A binder for this site on a stress-response A/B barrel domain-containing protein from Sordariomyceta must cover a helix and an adjoining loop in which charged and nonpolar side chains lie close together. Burying nonpolar surface is generally favorable, but burying a charge is costly unless it finds a partner.

Target sequence: MANRVHRITMFKLPSKDDQAKLLDQYHKLDASQQRDGKPYILSMVVGTADEDARSQGFTFVSKTEFASMDDMKYYDDGCQAHQALKDFVKGNLKPEGVTTVYFQPQAMGGVDHASK

Starting nanobody, the first lead: EVQLLESGGGEVQPGGSLRLSCAASGFTVSSSRMSWYRQAPGKQREWVSTILSSGSTYYAESVKGRFTISRDNAKNTLYLQMSSLRAEDTAVYYCAKRATRREAATRENLGYWGQGTLVTVKP

Predicted complex (target, then binder):
Amino acid sequence: MANRVHRITMFKLPSKDDQAKLLDQYHKLDASQQRDGKPYILSMVVGTADEDARSQGFTFVSKTEFASMDDMKYYDDGCQAHQALKDFVKGNLKPEGVTTVYFQPQAMGGVDHASK
Amino acid sequence: EVQLLESGGGEVQPGGSLRLSCAASGFTVSSSRMSWYRQAPGKQREWVSTILSSGSTYYAESVKGRFTISRDNAKNTLYLQMSSLRAEDTAVYYCAKRATRREAATRENLGYWGQGTLVTVKP
Repeated sequence: MANRVHRITMFKLPSKDDQAKLLDQYHKLDASQQRDGKPYILSMVVGTADEDARSQGFTFVSKTEFASMDDMKYYDDGCQAHQALKDFVKGNLKPEGVTTVYFQPQAMGGVDHASK
Repeated sequence: EVQLLESGGGEVQPGGSLRLSCAASGFTVSSSRMSWYRQAPGKQREWVSTILSSGSTYYAESVKGRFTISRDNAKNTLYLQMSSLRAEDTAVYYCAKRATRREAATRENLGYWGQGTLVTVKP
């Protein structure tokens, strides 16, 4: 099967209220995301970080998966639902830092991947 | 087998109301992300509203305040209550269920769709 593109974005948002607002924005993003009139984001997992000294101030994480690099680029460049989230963050939240990485899996493991 | 059957469409005057229904079988509506989409003649299909399994609701800006998505878990049925209807609301309305498991899914496999029900708001 074709490899998905995986993407992780982490936010430094110290305010718990801001974290709750961002979580609601991700719910809106998933509800409204579309390309050519249908959903295209294959997986979205979002959560606030549990306390850990190694977190380096990151408090909020989203992980998304796409069918292709083209879909991942559309997420940044053409997706109105994602643009609305980005605009909300810029206008209302002011995170102290944001980091994004994306990759195609080079190894997949764990008991849930036993059939691969 | 997942099946979605929309009903309740028809002709209505501007300012009028309609309630669309989507009878579901093969899955539990209350455990699923359920959505309404619409497609006007010559236009791309657009998202209208979503209800999450939690009961949280979301609406496109063009319909917010006029449309209400809801569900009846005993009847396994999704609803869209439409009020203050306008000519631009004329479209075929589709009920949609988000696909749950996608090992190598493409965009074509992310959802299940009904056949649609036509809403015509007379000019």

Numbering is sequential along each chain and follows no antibody scheme. All structures and effects on binding are computed from a model of the interface, and none is measured.

## Mutant 1: position 58

Replacing binder tyrosine 58 with threonine is predicted to weaken binding greatly. This CDR2 tyrosine lies against the target's His27, Lys28 and Ala31 and hydrogen-bonds to Asp24. Threonine yields no reliable complex, probably because it cannot cover that helical surface.

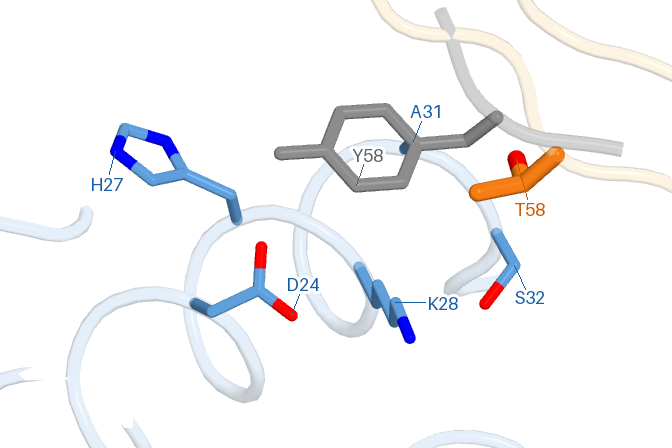
Tyrosine 58 (gray) to threonine (orange), with target Asp24, His27, Lys28 and Ala31 (blue). Here and below, any dashes link polar atoms that lie close in one sampled model; the text goes by what most predictions agree on, which may be fewer bonds.

## Mutant 2: position 104

Alanine 104 to phenylalanine has essentially no computed effect and is not kept. In CDR3, alanine grazes target Met1 and the ring only grazes Arg4, apparently burying little. Binder Arg107 gains contact with target Ala67 without evident benefit.

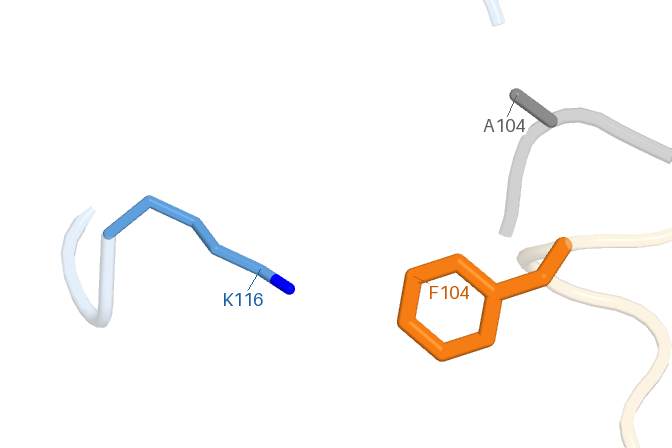
Alanine 104 to phenylalanine, with target Lys116 and the old binder overlaid on the new pose.

## Mutant 3: positions 98 and 106

Arginine 98 to proline with threonine 106 to serine is a large predicted setback. Within CDR3, Arg98 binds target Asp30 through a salt bridge and a hydrogen bond to its backbone, whereas Thr106 merely brushes target Leu42. The mutant cannot be placed reliably, and the two effects are not separated.

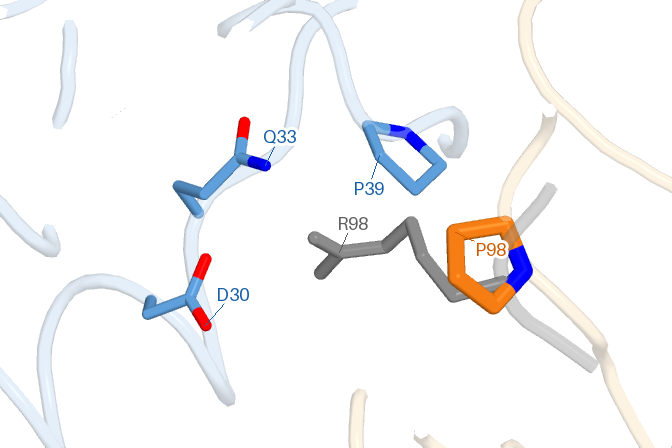
Arginine 98 to proline, with target Asp30, Gln33 and Pro39.

## Mutant 4: position 98

Arginine 98 to phenylalanine brings a large loss in modelled complex formation. A phenyl ring can make neither polar bond to target Asp30, and no dependable pose emerges. Bulk alone seems no substitute for arginine.

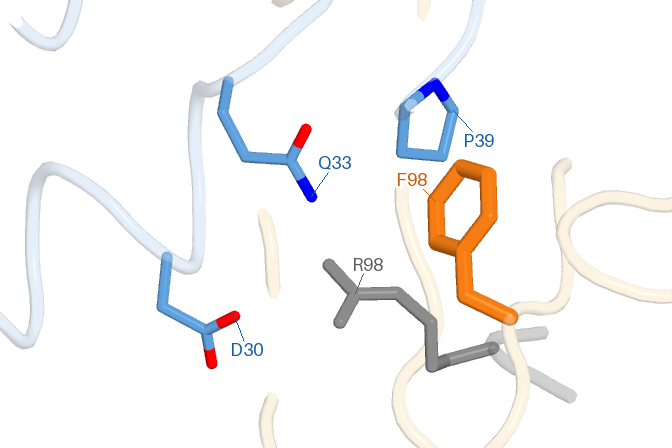
Arginine 98 to phenylalanine, with target Asp30, Gln33 and Pro39.

## Mutant 5: position 99

With alanine 99 changed to leucine, the modelled complex appears far less stable than the current lead's, and its geometry is uncertain. Ala99 makes no lasting target contact, so contacts do not explain this. A larger residue might disturb the shape of CDR3.

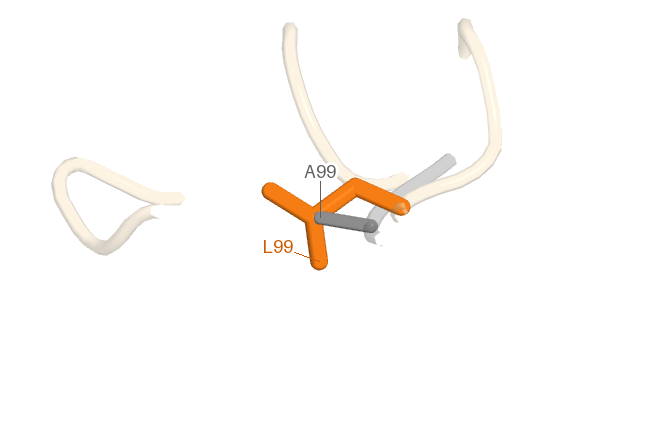
Alanine 99 to leucine, overlaid on the earlier pose, with no target residue near enough to draw.

## Mutant 6: positions 33 and 58

Arginine 33 to lysine with tyrosine 58 to glycine is expected to lower affinity sharply. Arg33, in CDR1, forms a salt bridge with target Asp30. Lysine keeps the charge, but glycine removes the ring covering the helix, and no credible pose remains. Mutant 1 suggests that losing the ring could suffice.

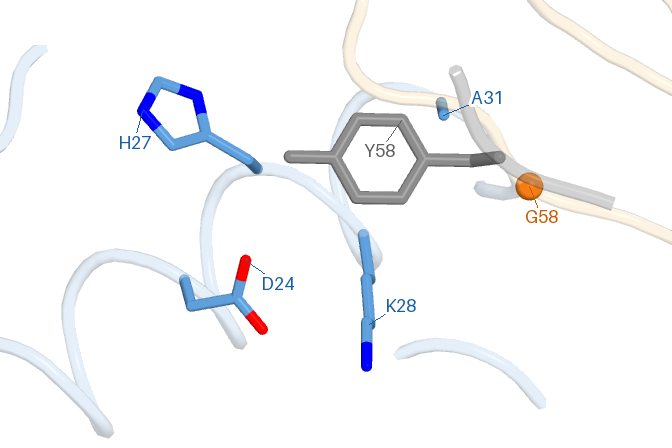
Tyrosine 58 to glycine, with target Asp24, His27, Lys28 and Ala31.

## Mutant 7: positions 33 and 108

Modelling arginine 33 to valine with glutamate 108 to aspartate suggests much better binding. Val33 gives up the salt bridge to target Asp30, while Asp108 in CDR3 forms one with target Lys38, which glutamate scarcely reached. Binder Tyr37 now meets target Gly37, and binder Tyr58 loses its hydrogen bond to Asp24. Valine may relieve crowding beside binder Arg98, but neither replacement is tested alone. Both pass into the current lead.

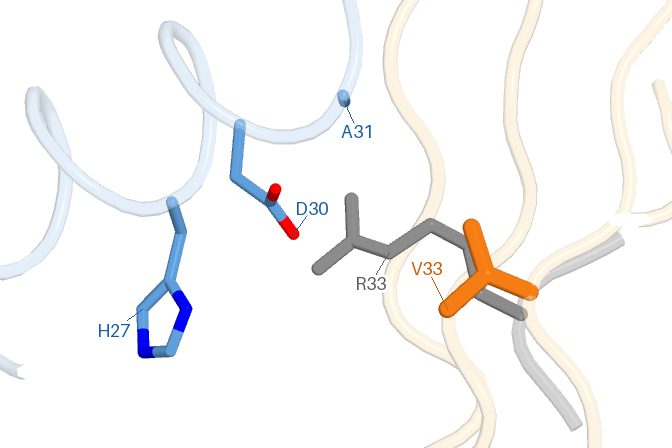
Arginine 33 to valine, with target His27, Asp30 and Ala31.

## Mutant 8: position 52

The computed effect of leucine 52 to lysine is favorable. In CDR2, leucine simply rests on target His27. Lysine hydrogen-bonds to that residue's side chain and backbone, lies against Asp30 and Ala31, and forms a salt bridge with Asp30. Its long, positively charged side chain appears to suit this polar patch, and it joins the current lead.

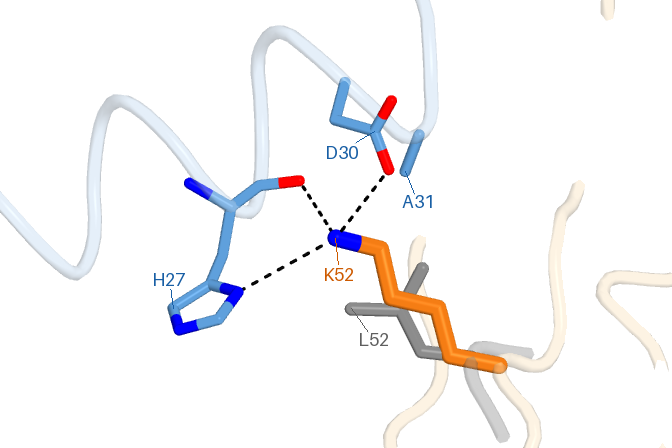
Leucine 52 to lysine, with target His27, Asp30 and Ala31.

## Mutant 9: position 58

Tyrosine 58 to arginine amounts to a severe predicted setback. The ring's packing against target His27, Lys28 and Ala31 gives way to an unsettled pose. Arginine is more flexible and may also be repelled by Lys28.

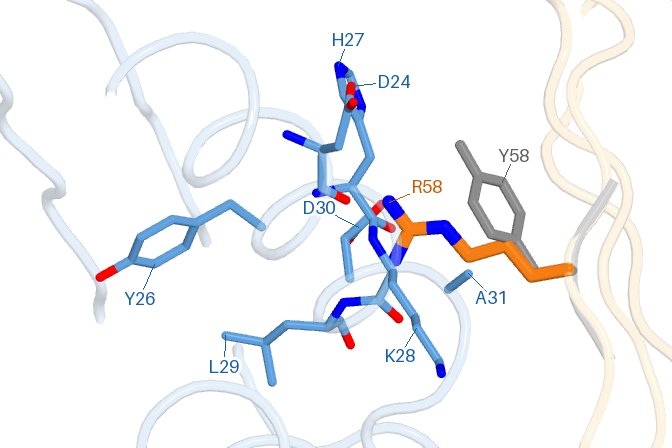
Tyrosine 58 to arginine, overlaid on the earlier pose, with target His27, Lys28, Ala31 and their neighbors.

## Mutant 10: positions 52 and 58

Lysine 52 to aspartate with tyrosine 58 to phenylalanine means a loss in predicted binding. Asp52 loses the lysine's contacts and carries the same charge as target Asp30. Phe58 preserves the tyrosine's packing, so position 52 is the likelier cause, though it is not isolated.

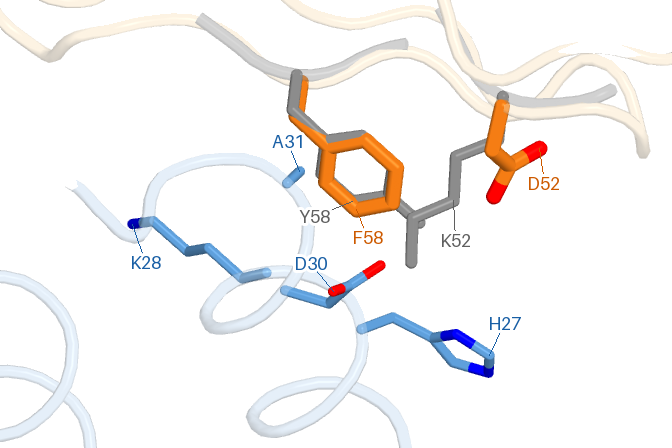
Lysine 52 to aspartate and tyrosine 58 to phenylalanine, with target His27, Lys28, Asp30 and Ala31.

## Mutant 11: positions 58 and 104

Carrying tyrosine 58 to aspartate and alanine 104 to glycine, the computed complex appears much less stable than the current lead's. Asp58 gains a salt bridge to target Lys28 but leaves His27. Gly104 loses a faint contact with target Arg4, which binder Arg101, of like charge, now approaches. The new ion pair apparently cannot offset these changes.

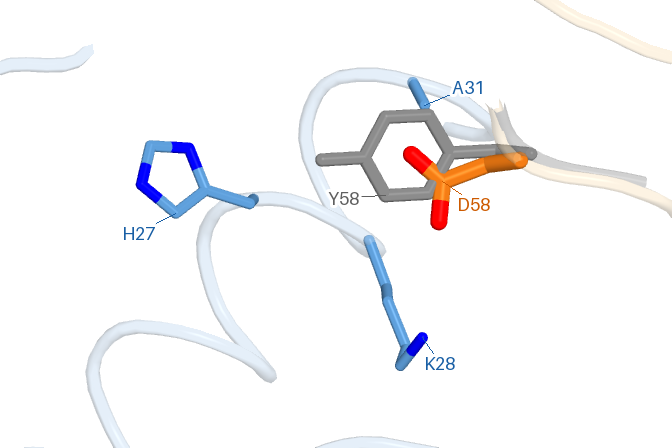
Tyrosine 58 to aspartate, with target His27, Lys28 and Ala31.

## Mutant 12: positions 50 and 105

Threonine 50 to tyrosine with alanine 105 to methionine is expected to reduce affinity greatly. Thr50, in CDR2, sits against target Ala31 and hydrogen-bonds to its backbone, while Ala105, in CDR3, has no stable partner. No trustworthy pose results, perhaps because tyrosine is too large for that close fit.

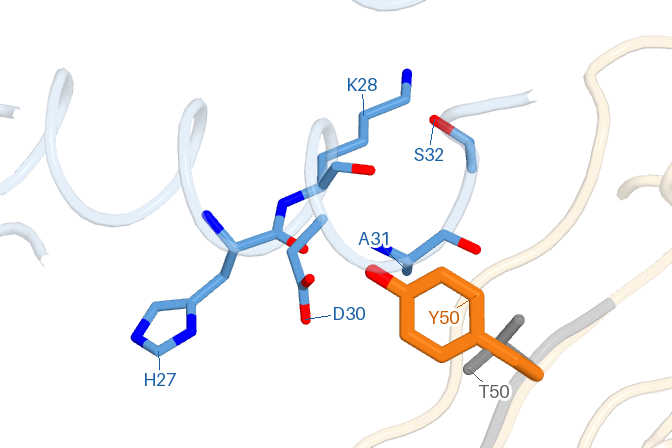
Threonine 50 to tyrosine, overlaid on the earlier pose, with target Asp30, Ala31, Ser32 and their neighbors.

## Mutant 13: positions 52 and 105

Calculations on lysine 52 to histidine with alanine 105 to tyrosine suggest poorer binding. Histidine, shorter and mostly uncharged, loses the contacts with target His27, Asp30 and Ala31. Tyr105 reaches target Met1, which does not appear to compensate.

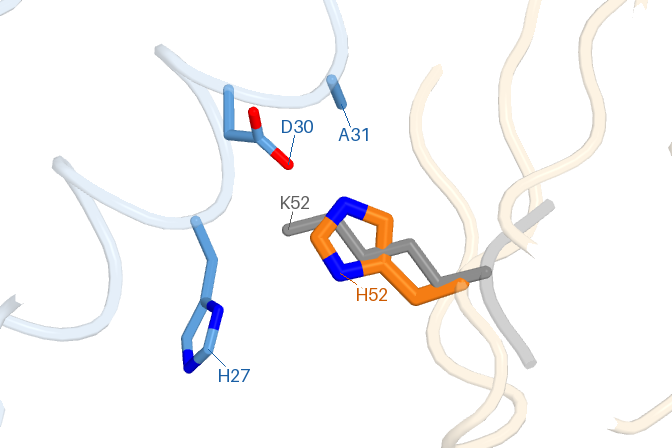
Lysine 52 to histidine, with target His27, Asp30 and Ala31.

## Mutant 14: position 101

For arginine 101 to serine, the predicted effect is negligible. Neither side chain at this CDR3 position engages the target consistently, and the current lead stands.

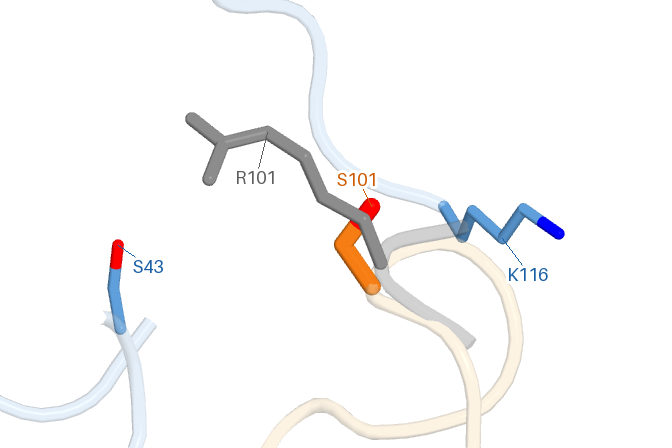
Arginine 101 to serine, with target Ser43 and Lys116.

## Mutant 15: positions 52 and 110

Lysine 52 to tyrosine with leucine 110 to aspartate is a computed setback. Tyr52 hydrogen-bonds to target Asp30 and the backbones of His27 and Ala31, but forms no salt bridge. In CDR3, Asp110 trades leucine's nonpolar contacts with target Pro39, Tyr40 and Leu42 for an ion pair with Lys38. Either exchange could be responsible.

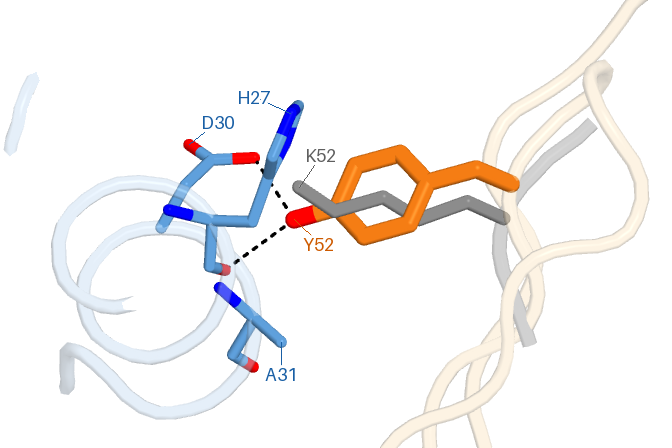
Lysine 52 to tyrosine, with target His27, Asp30 and Ala31.

## Mutant 16: positions 100 and 101

Threonine 100 to serine with arginine 101 to threonine makes little difference to modelled complex formation. These CDR3 positions lack persistent target contacts before and after, and neither replacement is kept.

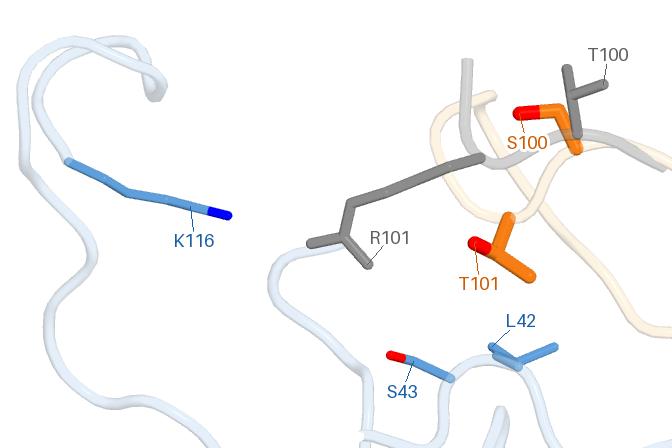
Threonine 100 to serine and arginine 101 to threonine, with target Leu42, Ser43 and Lys116.

## Mutant 17: position 105

Alanine 105 to aspartate is expected to leave affinity about the same. Alanine has no regular partner, and aspartate only skims target Arg4 and Leu42, probably staying solvated. It is not carried forward.

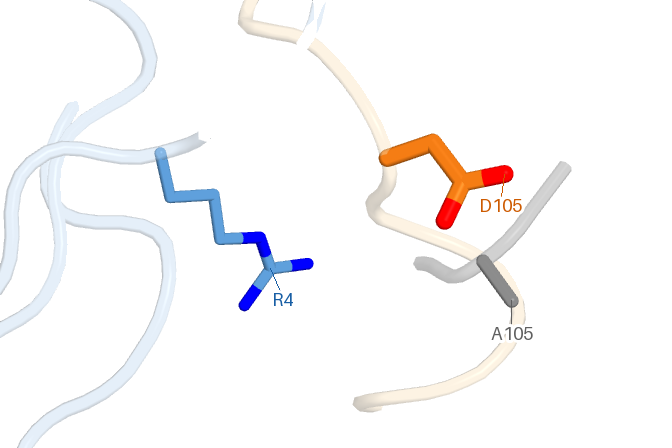
Alanine 105 to aspartate, with target Arg4 and the old binder overlaid on the new pose.

## What the target asks of a binder

Mutant 8 is the best design overall. With Val33, Lys52 and Asp108, it is predicted to bind far better than the starting nanobody.

Final sequence: EVQLLESGGGEVQPGGSLRLSCAASGFTVSSSVMSWYRQAPGKQREWVSTIKSSGSTYYAESVKGRFTISRDNAKNTLYLQMSSLRAEDTAVYYCAKRATRREAATRDNLGYWGQGTLVTVKP

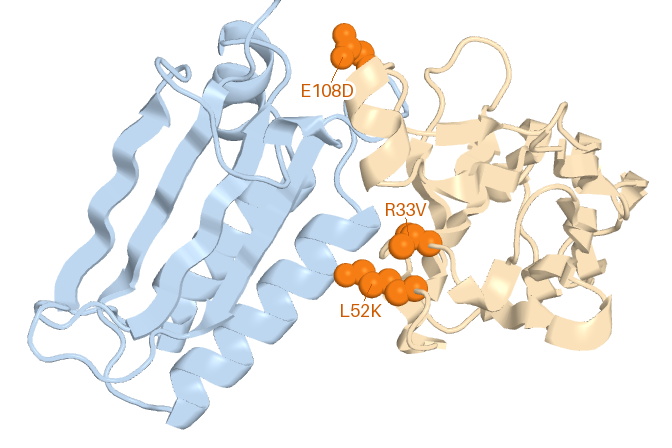
The final complex, with the target pale blue, the binder pale orange and side chains that differ from the start as orange spheres.

Along the target helix, the predictions favor long, positive side chains at binder positions 52 and 98, both paired with target Asp30. They also favor an aromatic ring at 58 over target His27, Lys28 and Ala31, and probably a compact hydrogen-bonding residue at 50. Valine at 33 and aspartate at 108 are supported only as a pair, and the Asp108 salt bridge is not among the final interface's contacts.

Binder Leu110 supplies nonpolar contact with target Pro39, Tyr40 and Leu42. Untested framework residues extend the interface: Trp47 lies against target Ala31 and Ser32, while Tyr37, Gln44, Arg45 and Trp113 meet the target loop from Asp36 to Lys38.

The predictions argue against removing the ring at 58 or the charge at 52 or 98, and against added bulk at 99 and probably 50. The replacements tried only at positions 100, 101, 104 and 105 are tolerated but offer no computed gain.